The target is a transport-associated OB type 1 domain-containing protein from Helicobacter.

Target sequence: MNQLKAQIISLQESENILFIKMSAQDYCFSAVGLGGDYVLWEQVDLCFKESDVMLAHPKSAGLISARNKFLSPILHIEHNGVLARVEFDVLETKVCALITYEALRELQVEQHDKFYWFVKSSDLIVQKRA

Starting nanobody, numbered sequentially along the chain: EVQLQASGGGLVQAGGSLRLSCAASGSISSPIMSAWYRQSPGKERELVAKSSGRYTKYADSVKGRFTISNDAAKNTVDLQMNSLKPEDTAVYYCNAVYEKASVAVNLLITVWGQGTQVTVSS

Modelled complex:
């Protein structure tokens, strides 16, 4: 489970659906929520599964529906014959992606390279601080 | 590239009013957030007011006296300052936060305007 600290900087509501924008330093994250008592400028935790993180080669990034798109260097790669875990250097923390080993090989993912990583707004969980 | 120009400062008597304006040029879109800060000599820069959409927040020291507002037609963020006190004397700075226009990454850009001096005499 990935976790980042962020601040809510925009709230847009339509019916019971909330579109939440958050800043983590200069990174802009967006999430979709159903109702709730989110407060503008509140400090929150962003959580998302490693398996919900997608990668794209630097030459292949383009228009996609994921609204959380970033380019980061790879710190570490750990794999077996089936799965690969790719660790990105993001701000002062790490974001990990869990992909298949076949995808790692096809994308030619290498340590210290910069790759795009993506998370859909519907895959982000916004947790209020206790 | 976005640039902010703050204006409207000046010398005013205690109890008077001023309206500061922060004009944006070169922006493709509206900012996510806009704010006014101030800095008095020997003190740290402090938030005066900020807005995001229709939401606003004020420093306790200015609540009820200052109003932040957006003018989309003029592409400005204004600060109406009423019932001014000598303690409000400071250089006032505006800033705004924008989404970077990029197909590949979702980053923010914070832009600051140059300061405008407000002096409140007793």

Nothing here is measured experimentally: the structures and the effects on binding are all computed predictions.

We begin with K50L/S52Y/K57I, in the nanobody's CDR2. Both lysines rest against the target's W41, while S52 touches target L40 and hydrogen-bonds to the backbone of target I9. This mutant ranks far worse than the starting design, which remains the current lead. No reliable binding pose emerges. Tyrosine may be too large for the serine's place, but we cannot separate its effect from the loss of the lysines.

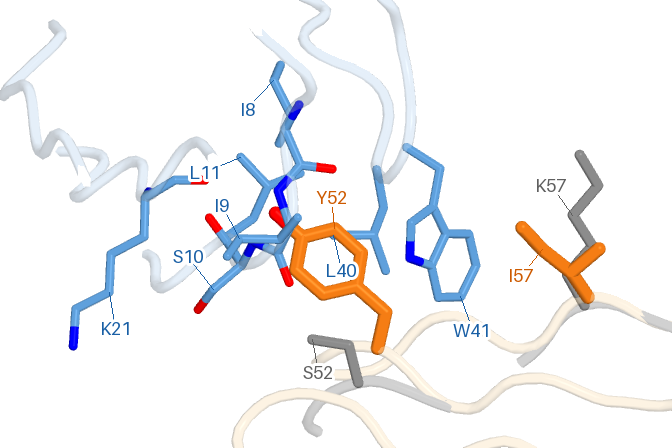
S52Y and K57I are overlaid on the earlier pose near target I9, L40 and W41, with old side chains gray, new ones orange and target residues blue. Dashes in these pictures mark polar contacts in a single prediction; the text follows the consensus of the predictions, so the two can differ.

Now take K50E/S52D/Y55V. It changes the same K50 and S52, along with Y55, which lies against target L40. The result ranks far lower than the current lead. All three new side chains still reach W41 or L40, but the hydrogen bond to I9 is gone, and the binder's L107 loses target F70. The missing bond and the added negative charge are both plausible costs.

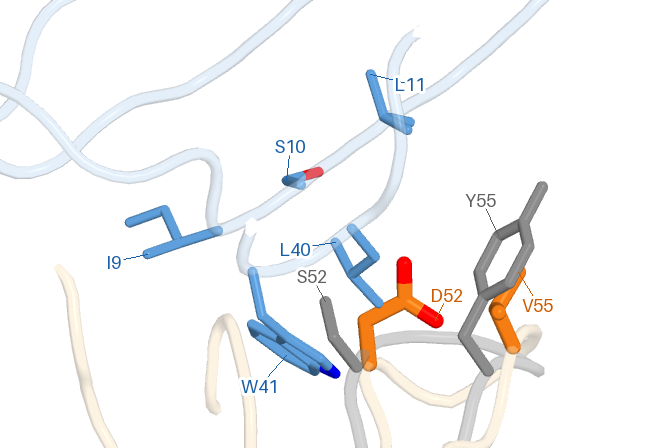
S52D and Y55V are shown with target I9, L40 and W41.

Over in CDR3, A104W puts a large aromatic ring where alanine touches only target Y116. It ranks better and becomes the current lead. The tryptophan keeps Y116, reaches target A61, I64 and K69, and hydrogen-bonds to the backbone of G62. Nearby, the binder's V105 and N106 gain contacts with K69, while V103 lets go of the target. The ring probably covers surface that alanine is too short to reach.

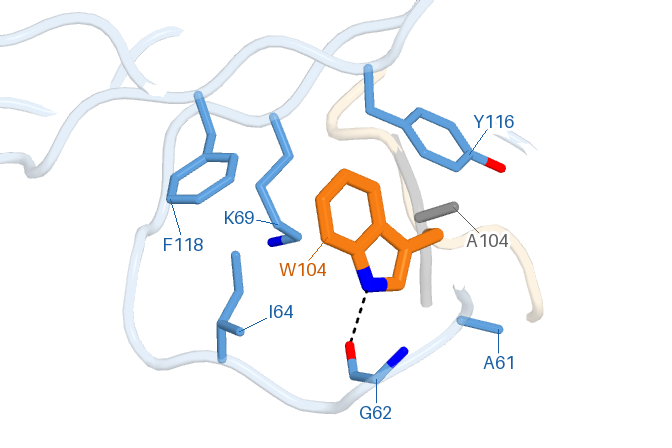
A104W is shown among target A61, G62, I64, K69 and Y116.

S52E/V105S/L108N changes the serine that bonds to I9, plus two CDR3 residues. V105 sits against target K69, F70 and Y116. L108 nestles among target I9, S23, D26, Y27 and C28, pairing its backbone with that of D26. The combination ranks much worse, and its placement on the target is uncertain. Putting a polar amide in the leucine's well-packed site may be costly, as may putting a longer, charged residue at 52.

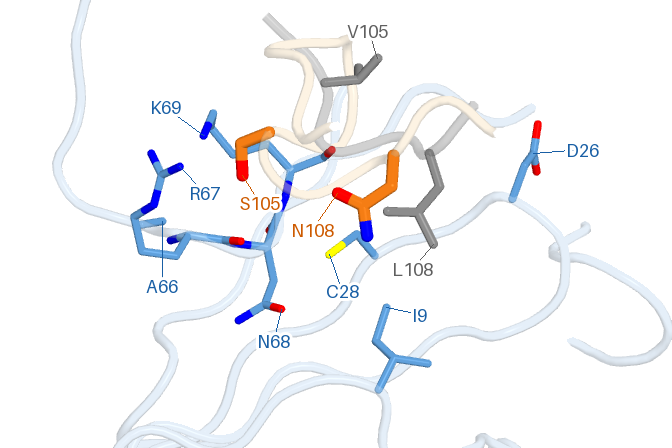
L108N and V105S are overlaid on the earlier pose near target I9, D26, C28 and K69.

What about S52F alone? Phenylalanine replaces the small residue that bonds to target I9 and touches L40. This mutant ranks far lower, with no convincing pose. Here a single replacement is responsible, which suggests that the position needs serine's small size, its hydroxyl, or both. That would also fit the mutants carrying tyrosine, aspartate and glutamate there.

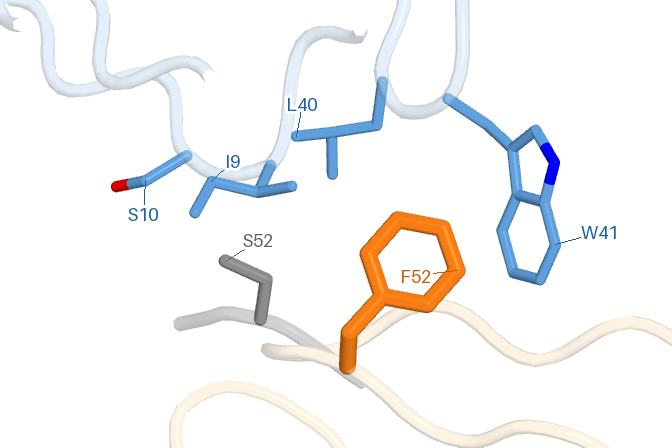
S52F is shown beside target I9, S10, L40 and W41.

Next comes N106R/L107I, in CDR3. N106 pairs its backbone with target C28 and K69, makes further hydrogen bonds to K69, and touches F70. L107 lies on target D26, Y27 and F70. Against the current lead, the pair ranks far worse. Arginine preserves the backbone pairing and finds new hydrogen bonds to target S30 and the backbone of R67, but it brings positive charge close to target K21 and R67. Isoleucine only grazes D26. Repulsion and lost packing probably both contribute.

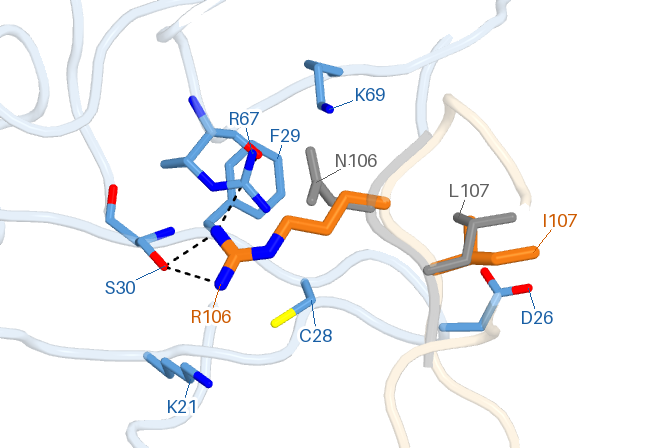
N106R and L107I are shown with target K21, D26, C28, S30, R67 and K69.

L107N changes just the leucine on target D26, Y27 and F70, giving it a polar side chain of similar size. It ranks much lower. Asparagine makes only glancing contact, and the neighboring N106 loses some of its hydrogen bonds to target K69. Taken with the isoleucine's poor contact, this suggests that the aromatic patch suits both leucine's hydrophobicity and its shape.

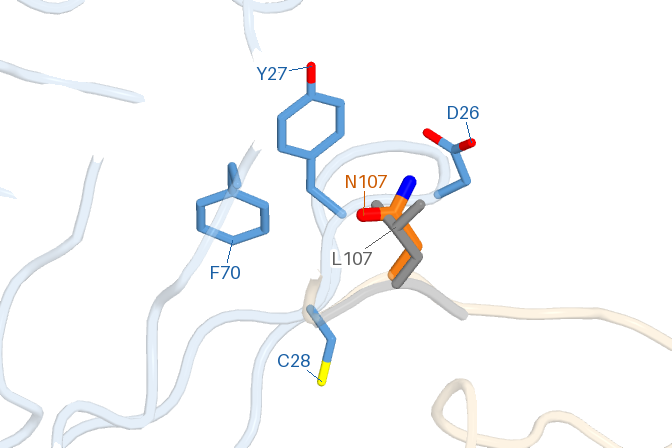
L107N is shown near target D26, Y27, C28 and F70.

M33Q/Y55G spans CDR1 and CDR2. In the current lead, M33 contacts target I9 and W41, and Y55 leans on target L40. This mutant ranks higher, so both replacements are carried forward with W104. Glutamine forms a hydrogen bond to W41, while glycine hardly reaches L40 or W41. The new bond may be the benefit, though neither replacement is tested alone. The tyrosine ring is evidently dispensable in this combination.

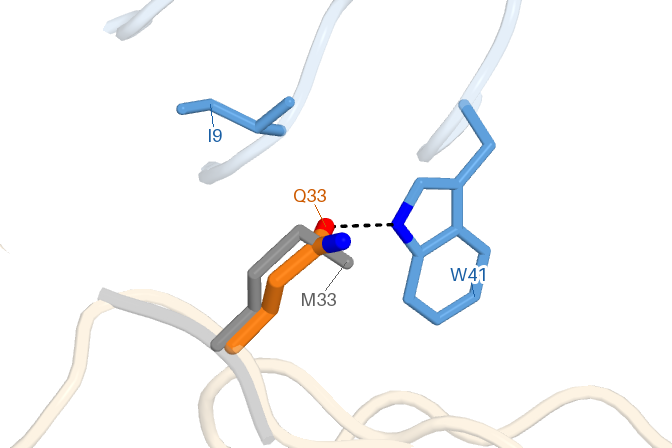
M33Q is shown with target I9 and W41.

Consider I28T, at a CDR1 position with no lasting contact with the target. The mutant ranks worse and is set aside. Threonine does not engage the target either, yet over in CDR3, W104 and N106 each lose a contact with target K69, and L107 loses F70. Nothing in the contacts at position 28 explains this.

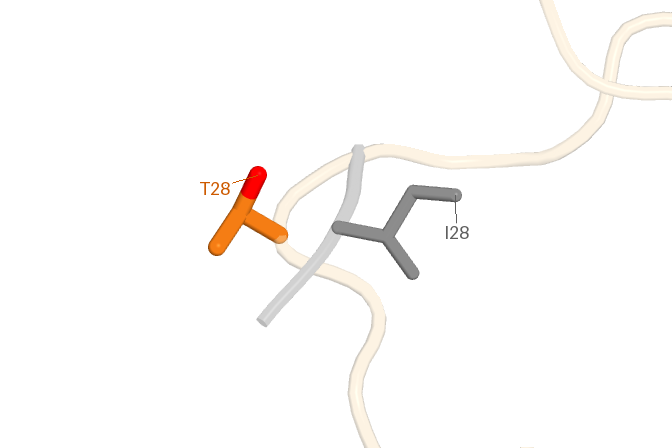
I28T is shown with no target residue close enough to draw.

In K57D/L108Q, the lysine against target W41 becomes an acid, and the leucine among target I9, S23 and D26 to C28 becomes an amide. This ranks far lower than the current lead, and the model cannot settle on a pose. As with asparagine, a polar residue may be a poor match at 108. Aspartate also lacks the long carbon chain that lysine can lay on a tryptophan ring.

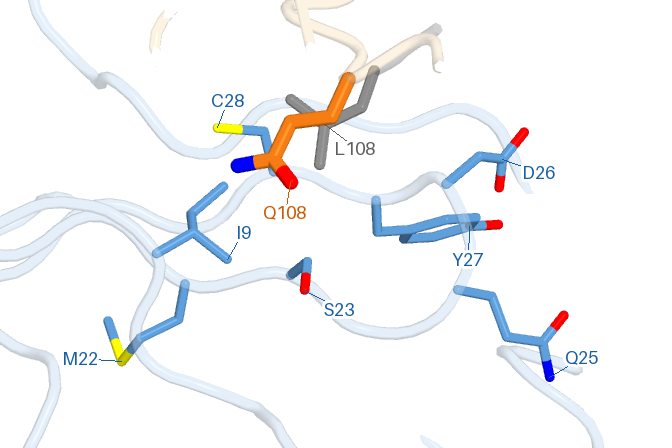
L108Q is overlaid on the earlier pose among target I9, S23, D26, Y27 and C28.

Now look at I28T/V103G/V105S. Neither I28 nor V103 holds a steady contact, whereas V105 touches target K69, F70 and Y116. The ranking is about unchanged, and the current lead stays. S105 keeps F70 and hydrogen-bonds to the backbone of target L71, and the binder's W104 picks up target F118. These gains may offset the cost seen with I28T alone.

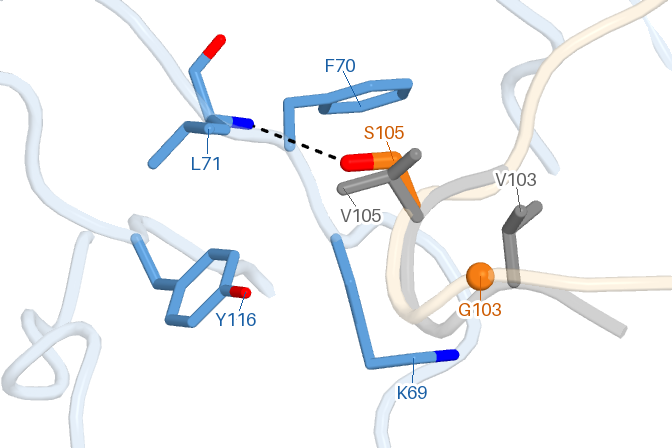
V105S and V103G are shown with target K69, F70, L71 and Y116.

I28T/P31S/V105S changes the same isoleucine and the same valine at 105, this time with P31, a CDR1 residue that has no steady partner on the target. It ranks better, and all three replacements enter the current lead. S105 gives up the valine's packing but again bonds to the L71 backbone, and W104 again gains F118. Since the previous mutant shares those gains, the difference may lie in replacing P31 or keeping V103. The contacts do not tell us which.

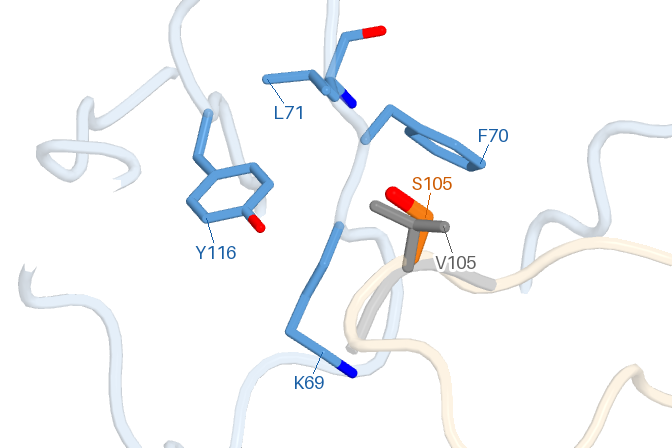
V105S is shown beside target K69, F70, L71 and Y116.

E99D shortens, by one carbon, the CDR3 residue that forms a salt bridge with target K21. It ranks far worse than the current lead. The salt bridge survives, and aspartate even touches target C28, but the binder's N106 loses a hydrogen bond to K69 and L107 comes off F70. Perhaps reaching K21 with a shorter side chain pulls the loop out of position.

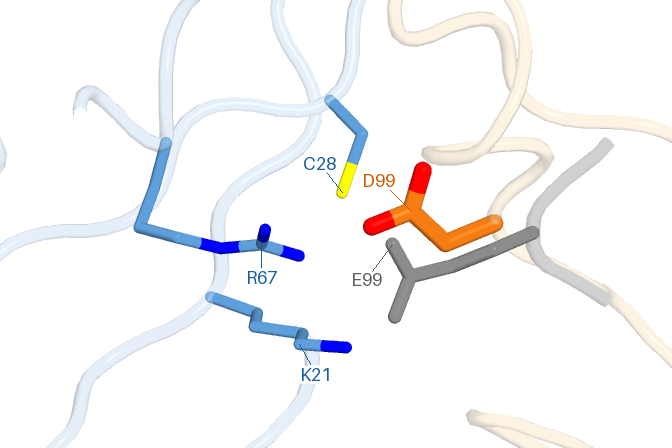
E99D is shown with target K21, C28 and R67.

With S51F/N106L, two polar residues become hydrophobic. S51, in CDR2, only brushes target W41, while N106 bonds to target C28 and K69 and touches F70. The mutant ranks much lower and yields no dependable pose. Leucine, like arginine before it, probably cannot reproduce asparagine's bonds to K69, although the added bulk at 51 could also be to blame.

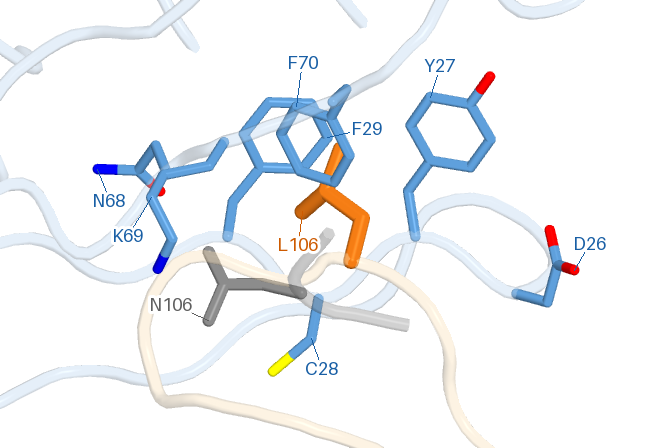
N106L is overlaid on the earlier pose near target C28, K69 and F70.

G55K/W104T/L108N alters the glycine that skims target L40 and W41, the tryptophan spread over target A61, I64, K69, Y116 and F118, and the leucine beside target I9 and Y27. It ranks far worse, leaving the current lead in place. There is no trustworthy pose to inspect, but removing two broadly packed hydrophobic side chains is a likely cause.

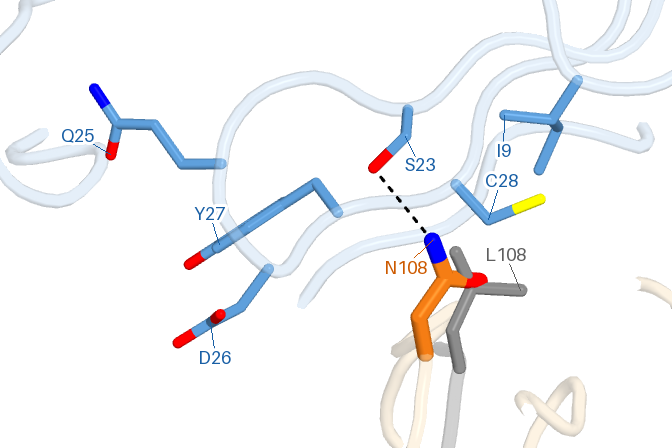
L108N is shown among target I9, S23, D26, Y27 and C28.

The best design overall carries I28T/P31S/M33Q/Y55G/A104W/V105S. It ranks far higher than the start, and its interface is predicted with confidence.

Final sequence: EVQLQASGGGLVQAGGSLRLSCAASGSTSSSIQSAWYRQSPGKERELVAKSSGRGTKYADSVKGRFTISNDAAKNTVDLQMNSLKPEDTAVYYCNAVYEKASVWSNLLITVWGQGTQVTVSS

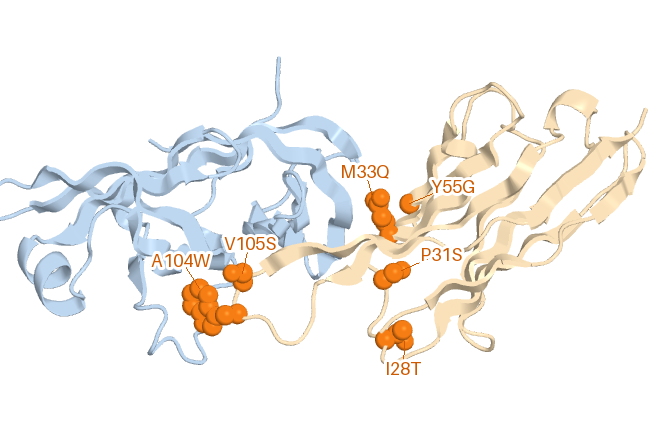
The whole final complex is shown with the target pale blue, the binder pale orange and the side chains that differ from the start as orange spheres.

So what does this target want from a binder? The predictions favor an interface carried mainly by CDR3. That means a large aromatic at 104 over target I64, Y116 and F118, which is the one gain traced to a single replacement. It also means an asparagine at 106 bonding to target K69, leucines at 107 and 108 around target Y27, and the full length of glutamate at 99 opposite target K21. Outside that loop, they favor a small serine at 52 bonding to the target's I9 backbone. Glutamine at 33, serine at 105 and the lysines at 50 and 57 fit the modelled interface too, though these positions, like 106 and 108, are tested only in combinations.

What the predictions disfavor is bulk or acid at 52, polar side chains at 107 or 108, a shorter acid at 99, and probably positive charge beside the target's K21 and R67.